# Editing an antibody Fv against a bacterial DUF4258 protein

The starting design was an antibody Fv modelled across a helix and the neighbouring strands of a bacterial DUF4258 domain-containing protein.

Target sequence: MAEVLPLNPSPEDMARHVNRLAEDSKNVVITHHARDRMGERRITSRHLMTCLRKGRVIEGPYKAVNGDWRCTMVRAVSGMDITAAIAVNFEDDLIVVTVF

Starting design: VH: QVQLPESGPRLVKPSETLSLTCSVSGESISDPFASWTWIRQHPGKGLEWIGNIYHVGLTYYSPSLKTRLTISIDTSKNQFYLRLNSATAADTAVYYCARRLNGYAGRKGDIDGIDVWGQGTTVTVSS VL: DIVMTQSPLSLPVTPGEPASISCRSSQSLLDSNGNNFLDWYLQKPGQSPQLLIYLASNRASGVPDRFSGSGSGTYFTLKISRVEAEDVGVYYCMQSLELPYTFGQGTKVEIK

The two are predicted to dock like this:
């Protein structure tokens, strides 16, 4: 069931939206930069997907100049904190821009 | 709007440490979608990427400089820094600090590049 | 390291006429998502570089329509449809696919 973000989403609203979108891996776009950072930090796709599906928002949400929503998600996975800077575009693509 | 003035000594003696400060104004340095970048330009030559830092402190260095290079950040001062140890004449250059935005969609307004540059500061390494 | 090679290195131009600069990379700049990690920068005399084009073909904010970028993989082109006097300076391509980021050697554009 698709759900529209409120006009002024709270961090909790954004987390629920991201968690829902990430259930379908076809919605998730991992940028080249994010893949490089995952390799360097030894973060697997499984670690990242867990962060998106079950994590919380620790920065944002805010609307970028290009109209996309941005936030930072975090989740403790396998003894490390996985932090992801993400964007959600108009088409509800969930874009992982970088990982920390 | 966003400005990135560089500051520090213009003359450095060989074997000493080259130290520069970039002061970010017009925007918070705590932007997870930006990397704060050092680039240099040797006299009469092109541009060379030195390294970058994210607001959380994570750094990336050019392999050619990695053993002598430290980039650090102080988010409370909205500044980031360059230290290059054991300076030689080959380190004489104009040094730029810059903001690199990590875009993601290839659309207008979704910049993936070095969109703001400081004015540059010339550092000379000589006795 | 990815080597970036520009041609020509010197480009005398006449105002009002088109200009073209090419950039070749030693390996493909195309990623698995279909983006080419190639930027173009202009350094006007006495100034800092400024971003013109990112991801091969997108104009940065405030860049005039006369600038366009094209290409994919290992070969890229910057075109100026009608050169103006203010377009003089050194043009650099840069790849941002892999660290270290690397620049071309520059193309000096000047009025002949």
């Amino acid at each position: 069931m698709a759900e529209v973000l409120p006009l002024n989403p709270s961090p909790e609203d954004m987390a629920r939206h991201v968690n829902r979108l990430a259930e379908d891996s076809k919605n998730v776009v991992i940028t080249h930069h994010a893949r490089d950072r995952m390799g360097e930090r030894r973060i697997t796709s499984r670690h990242l997907m867990t962060c998106l599906r079950k994590g919380r928002v620790i920065e944002g949400p805010y609307k970028a100049v290009n109209g996309d929503w941005r936030c930072t998600m975090v989740r403790a996975v396998s003894g490390m904190d996985i932090t992801a800077a993400i964007a959600v575009n108009f088409e509800d693509d969930l874009i992982v821009v970088t990982v920390f | 709007q966003v400005q990135l003035p560089e500051s520090g000594p213009r003359l450095v003696k060989p074997s000493e440490t080259l130290s520069l400060t970039c002061s970010v104004s017009g925007e918070s340095i705590s932007d997870p979608f930006a990397s704060w970048t050092w680039i240099r330009q040797h006299p009469g030559k092109g541009l060379e990427w030195i390294g970058n830092i994210y607001h959380v402190g994570l750094t990336y260095y050019s392999p050619s400089l990695k053993t002598r290079l430290t980039i650090s950040i102080d988010t409370s001062k909205n500044q980031f820094y360059l230290r290059l140890n054991s300076a030689t004449a080959a380190d004489t250059a104009v040094y730029y600090c810059a903001r690199r935005l990590n875009g993601y969609a290839g659309r207008k307004g979704d910049i993936d590049g070095i969109d703001v540059w400081g004015q540059g500061t010339t550092v000379t390494v000589s006795s | 390291d990815i080597v970036m090679t520009q041609s020509p290195l010197s480009l005398p131009v006449t105002p009002g006429e088109p200009a073209s600069i090419s950039c070749r990379s030693s390996q493909s700049l195309l990623d698995s998502n279909g983006n080419n990690f190639l930027d173009w920068y202009l350094q006007k005399p006495g100034q800092s570089p400024q971003l013109l084009i990112y991801l091969a073909s997108n104009r940065a904010s405030g860049v005039p329509d006369r600038f366009s970028g094209s290409g994919s993989g290992t070969y890229f082109t910057l075109k100026i449809s009608r050169v103006e006097a203010e377009d003089v300076g050194v043009y650099y391509c840069m790849q941002s696919l892999e660290l270290p980021y690397t620049f071309g050697q520059g193309t000096k554009v000047e009025i002949k």

Numbering is sequential along each chain, not an antibody scheme. All structures were computed, and every effect reported here comes from a model's assessment of the interface, not from measurement.

Heavy Phe33 and Tyr104 lay on the target's strands, and heavy Pro32, Tyr54 and Val56 gathered around target Phe100. Along the target helix, heavy Tyr54 and Asn102 met His33, heavy Leu58 and Tyr60 met Arg37, and the light chain surrounded His32.

## The heavy chain along the target helix

The first candidate carried heavy Y54S and was predicted to bind less well than the starting design. In CDR-H2, Tyr54 had hydrogen bonded to target His33 and rested against both it and Phe100. The serine version could not be placed with confidence, so loss of that packing is only a tentative explanation.

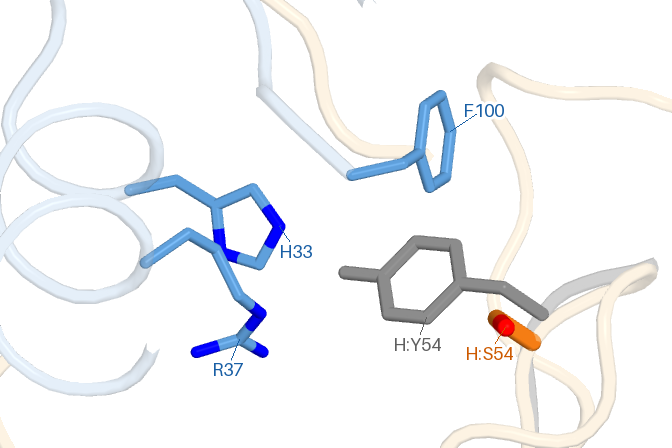
Heavy Y54S with target His33, Arg37 and Phe100, showing the old side chain in gray, the new one in orange and target residues in blue. Dashes in these pictures mark polar contacts in a single prediction; the description keeps to bonds found in a majority of the models.

With heavy L58D, also in CDR-H2, predicted binding improved. Leucine had simply leaned on target Arg37, whereas aspartate formed salt bridges with Arg37 and Arg41, although heavy Tyr60 stopped packing against Arg37. A negative charge probably suited this basic stretch of helix. This candidate became the working design.

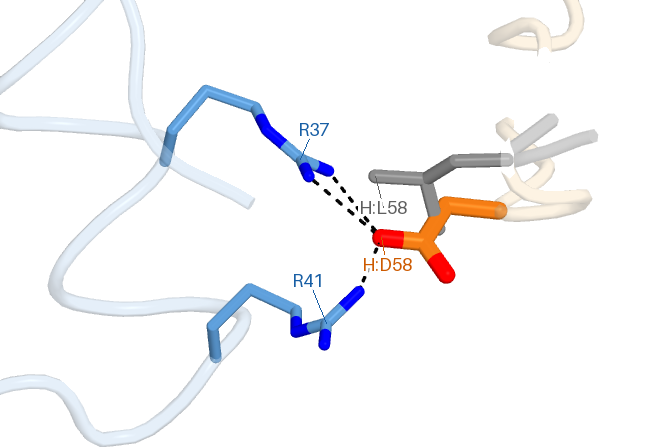
Heavy L58D beside target Arg37 and Arg41.

After heavy G113A, computed affinity was essentially unchanged. Neither residue made a lasting target contact from this CDR-H3 position, so the added methyl group apparently had little to act on. Glycine stayed.

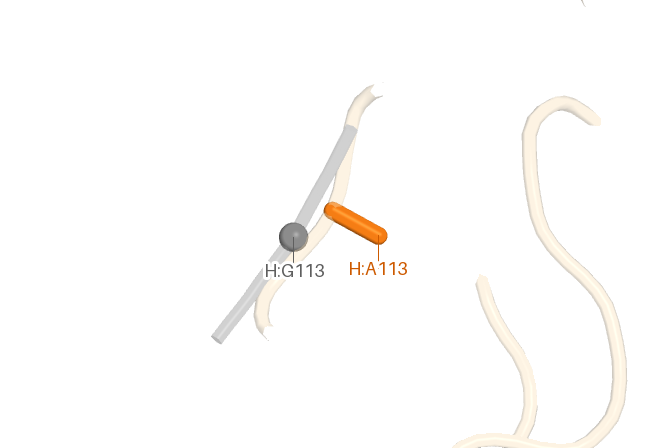
Heavy G113A, with no target residue close enough to be drawn.

Heavy Y54I was expected to make a better binder than the working design, and it was kept. Tyrosine had been touching target His33, Arg37 and Phe100, while isoleucine touched only Phe100. The hydrogen bond to His33 disappeared, as did the salt bridge from heavy Asp58 to target Arg41, so the contacts do not explain the gain. Taken with the serine result, it suggests that hydrophobic bulk beside Phe100 mattered more than a hydroxyl.

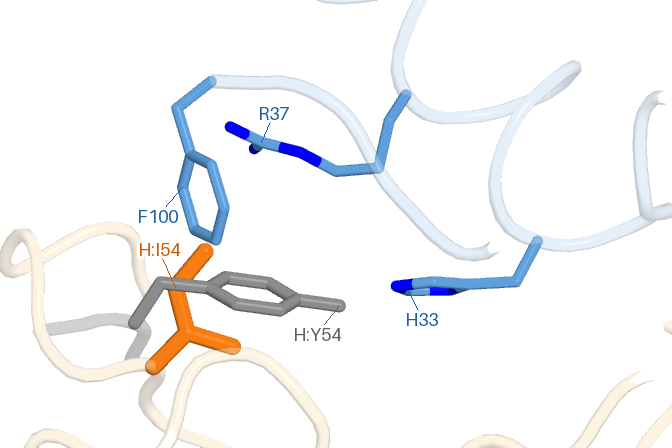
Heavy Y54I near target His33, Arg37 and Phe100.

## CDR-H3 and CDR-L1

The candidate with heavy N102Y was predicted to outperform the working design by a wide margin, and it took over that role. This CDR-H3 position lay against target His33 both before and after. No new partner appeared, but a broad aromatic ring plausibly covered the histidine better than a small amide could.

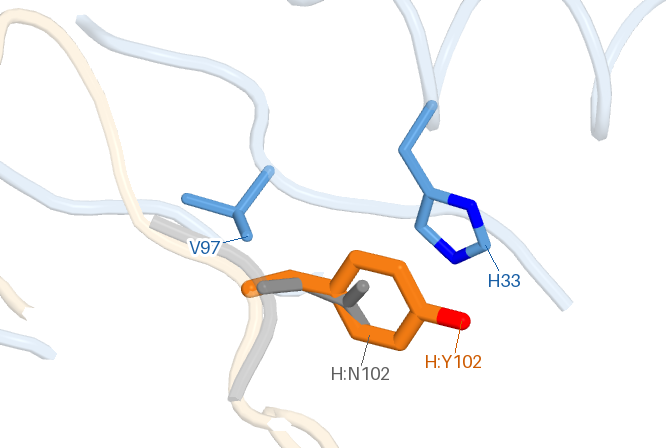
Heavy N102Y with target His33 and Val97.

With heavy R107Y, modelled binding held steady. Arginine, further along CDR-H3, had formed a salt bridge with target Asp68, and tyrosine instead settled against target Phe90. Aromatic packing may have compensated for the lost charge pair. Arginine was retained.

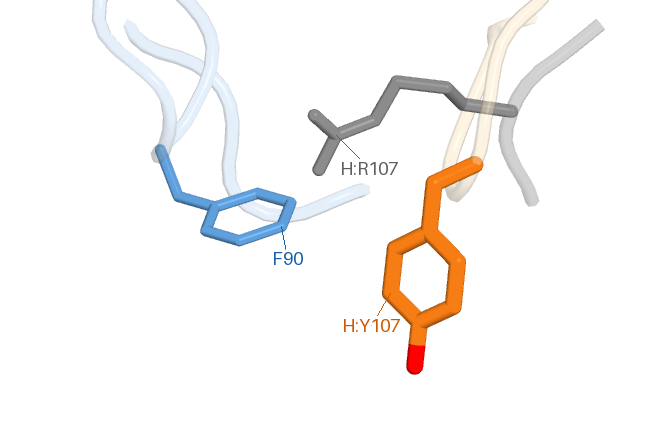
Heavy R107Y near target Phe90, with the old binder laid onto the new pose.

Light D31L sharply reduced predicted affinity and was discarded. Both side chains touched target His32 from CDR-L1, but with leucine, light Asn33 lost its hydrogen bond to the backbone of target Ile30 and heavy Asp110 lost a salt bridge to target Arg70. Aspartate may have helped hold the loop in a shape that seated both chains, which a nonpolar side chain of similar size could not do.

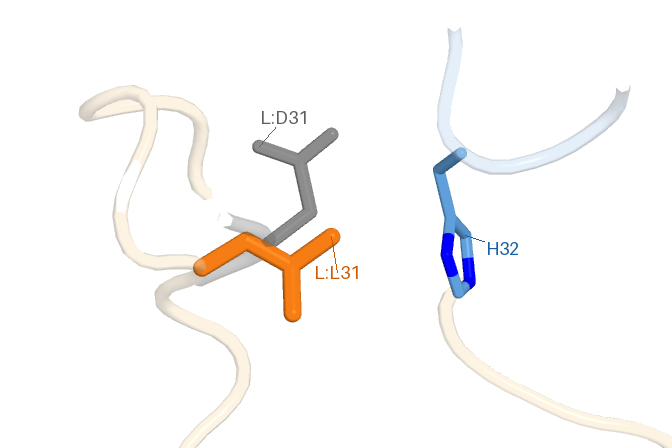
Light D31L against target His32.

Heavy Y102P was expected to leave the binder far inferior to the working design, so tyrosine remained. Proline still reached target His33, but its small ring is not aromatic and it restricts the backbone. Either poorer coverage of the histidine or a strained CDR-H3 could account for the drop.

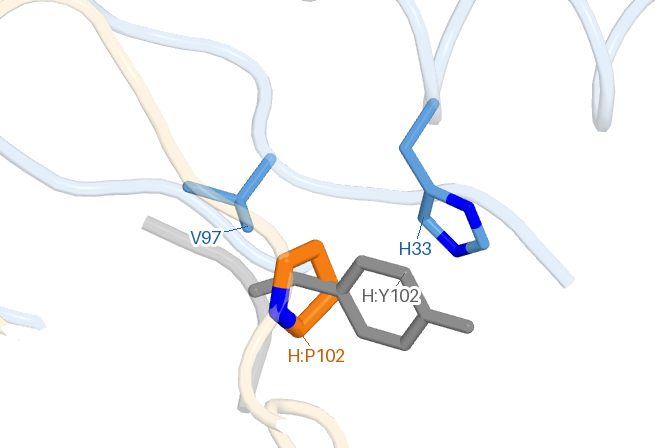
Heavy Y102P with target His33 and Val97.

## CDR-H1 and CDR-H2

The candidate carrying heavy F33E fell far short of the working design in predicted binding and was rejected. From CDR-H1, phenylalanine had lain across target Arg70, Ala85, Ile86 and Val97. Glutamate gained a salt bridge to Arg70 and still touched Val97, but let go of Ala85 and Ile86. The charge pair seemingly could not make up for putting a carboxylate on a largely nonpolar patch.

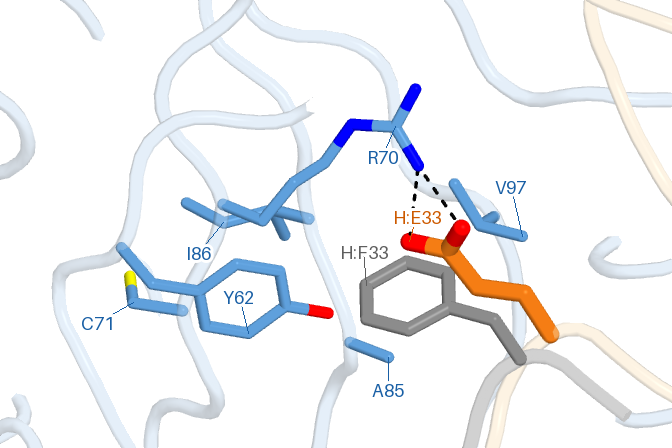
Heavy F33E among target Arg70, Ala85, Ile86 and Val97.

With heavy F33L, computed binding worsened greatly, and phenylalanine stayed. The binder shifted on the target, leaving leucine against target Ile95 and away from all of phenylalanine's partners. Hydrophobicity alone therefore looked insufficient: the size and flat face of the ring probably anchored the pose.

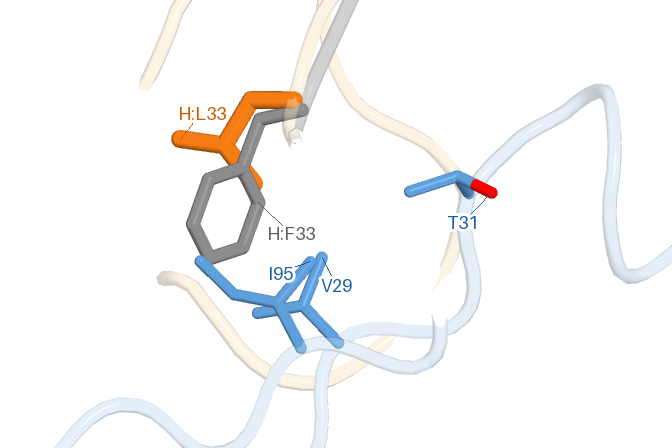
Heavy F33L near target Val29, Thr31 and Ile95, with the old binder laid onto the new pose.

Heavy D58L, which restored the original residue, reduced predicted affinity steeply and was not adopted. Aspartate's salt bridge to target Arg37 gave way to a glancing contact with Arg41, and heavy Val56 came off target Phe100. This agreed with the earlier swap in the opposite direction, and suggested that the charge pair also helped seat the rest of CDR-H2.

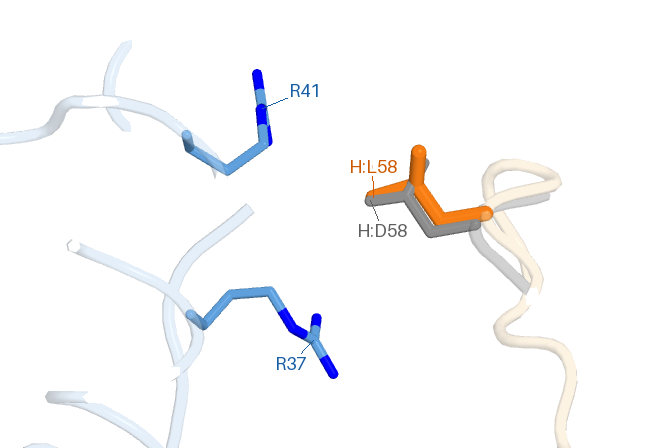
Heavy D58L beside target Arg37 and Arg41.

## Around target His32 and Phe100

Light S32E was expected to put the binder on a par with the working design. Serine, in CDR-L1, had only grazed target Arg35. Glutamate packed against Arg35 and His32, forming a salt bridge with the former and a hydrogen bond with the latter. Those gains may have been offset by the cost of desolvating and ordering a flexible, charged side chain. Serine was left in place.

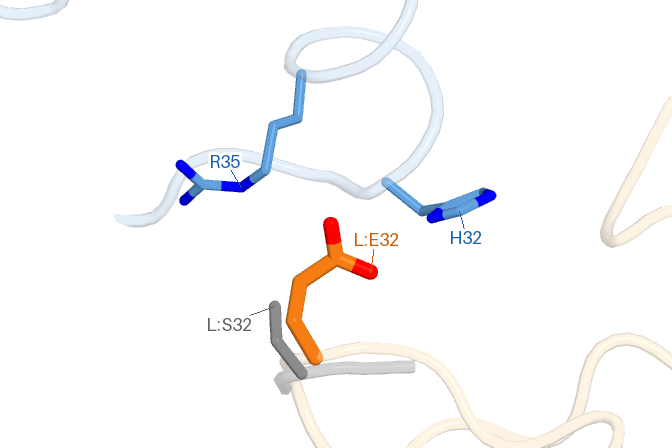
Light S32E with target His32 and Arg35.

The heavy P32M candidate underperformed the working design in predicted binding and was set aside. By this stage the CDR-H1 proline sat against target Glu59, Ala85 and Phe100, of which methionine kept only Phe100. The compact, rigid ring likely fitted the strand surface better and may have steadied neighbouring heavy Phe33.

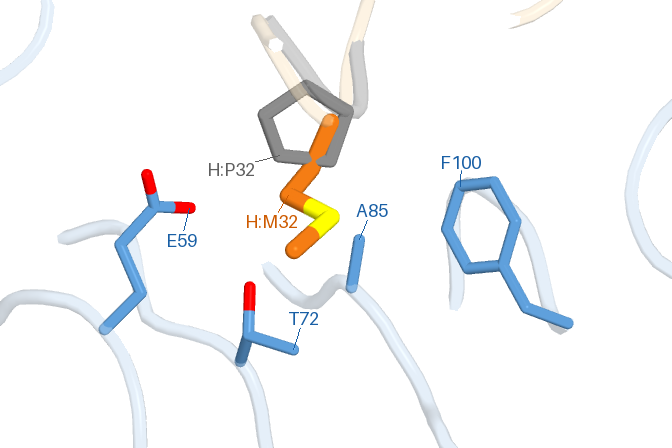
Heavy P32M near target Glu59, Ala85 and Phe100.

With heavy Y60P, modelled binding worsened, so the edit was dropped. Tyrosine had reached from CDR-H2 to hydrogen bond with target Arg37 and Glu40, also packing against Glu40. Proline, with neither the reach nor a hydroxyl, made no stable contact. Heavy Val56 also lost target Phe100, hinting at a wider disturbance of the loop.

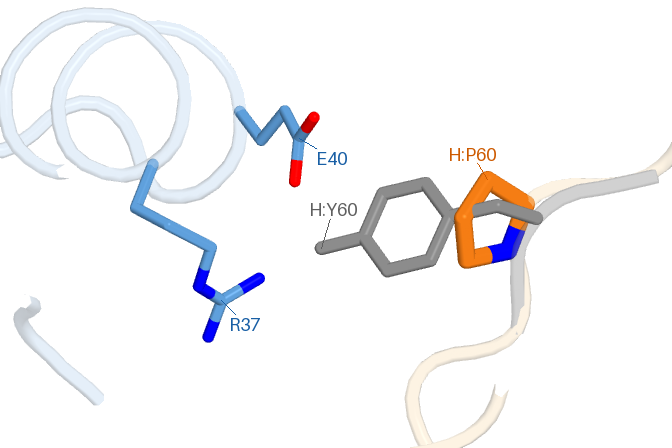
Heavy Y60P with target Arg37 and Glu40.

Predicted affinity after light N33Y was lower, and asparagine was kept. Both residues hydrogen bonded from CDR-L1 to the backbone of target Ile30, and tyrosine added packing against target Val29 and Ile30. The contacts do not explain the loss, though the larger ring may have fitted awkwardly against this strand.

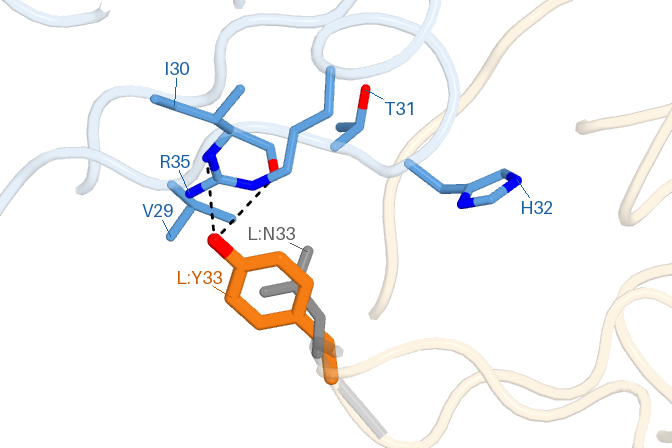
Light N33Y beside target Val29, Ile30 and Thr31.

## CDR-H3 at target His33

Heavy Y102D was expected to make the binder much weaker than the working design and was not kept. Tyrosine had rested on target His33, but the aspartate version gave no reliable pose, so its contacts could not be interpreted. A short, charged side chain was presumably a poor substitute for the ring.

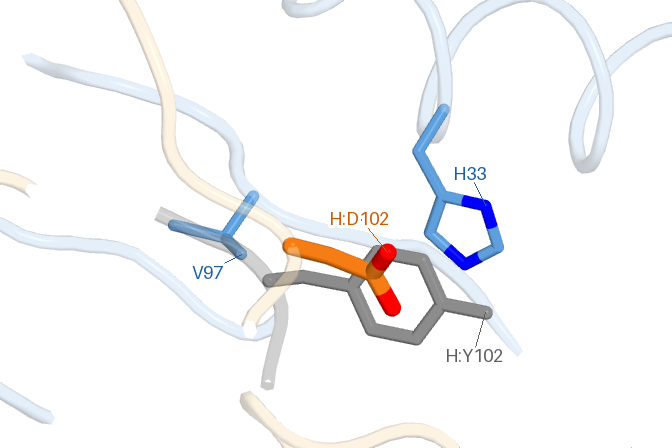
Heavy Y102D with target His33 and Val97.

The candidate with heavy Y102K trailed the working design by a long way in predicted binding and was also rejected. Lysine kept tyrosine's contact with target His33 and reached Thr98, while heavy Arg100 and Asp112 gained hydrogen bonds to that histidine. Heavy Phe33, however, lost touch with target Ile86. With asparagine, proline, aspartate and lysine all well behind tyrosine, a large, neutral aromatic side chain seemed to be what suited this position.

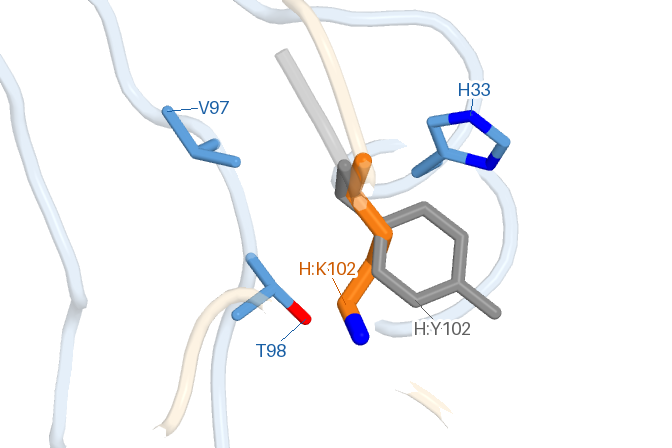
Heavy Y102K near target His33, Val97 and Thr98.

## The assembled interface

The best design combined heavy L58D, Y54I and N102Y with an unchanged light chain. It was predicted to bind far better than the starting design, and its interface was modelled with confidence.

Final design: VH: QVQLPESGPRLVKPSETLSLTCSVSGESISDPFASWTWIRQHPGKGLEWIGNIIHVGDTYYSPSLKTRLTISIDTSKNQFYLRLNSATAADTAVYYCARRLYGYAGRKGDIDGIDVWGQGTTVTVSS VL: DIVMTQSPLSLPVTPGEPASISCRSSQSLLDSNGNNFLDWYLQKPGQSPQLLIYLASNRASGVPDRFSGSGSGTYFTLKISRVEAEDVGVYYCMQSLELPYTFGQGTKVEIK

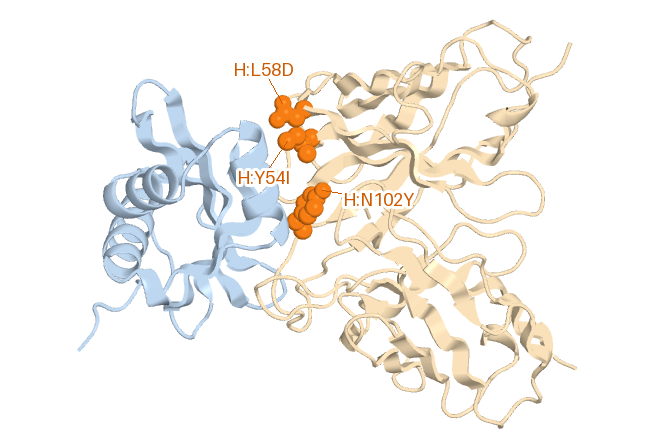
The whole final complex, with the target in pale blue, the binder in pale orange and side chains that differ from the start as orange spheres.

## What this target wants from a binder

The predictions favored aromatic rings at two sites: heavy Phe33 on the target strand patch of Arg70, Ala85, Ile86 and Val97, and heavy Tyr102 against target His33. Around target Phe100, they favored compact nonpolar side chains, namely heavy Pro32 and Ile54. The target helix was best matched by an acid at heavy 58 for Arg37 and a tyrosine at heavy 60 for Arg37 and Glu40. On the light chain, small polar residues were preferred, with Asp31 beside target His32 and Asn33 at the backbone of target Ile30. Heavy 107, heavy 113 and light 32 each tolerated the one alternative tried.

The predictions argued against charged or smaller replacements for the two aromatic anchors, proline at heavy 60 or 102, serine at heavy 54, and leucine in place of heavy Asp58 or light Asp31. Extra contacts alone were a poor guide, since new salt bridges and hydrogen bonds did not rescue predicted binding once an anchoring ring was gone.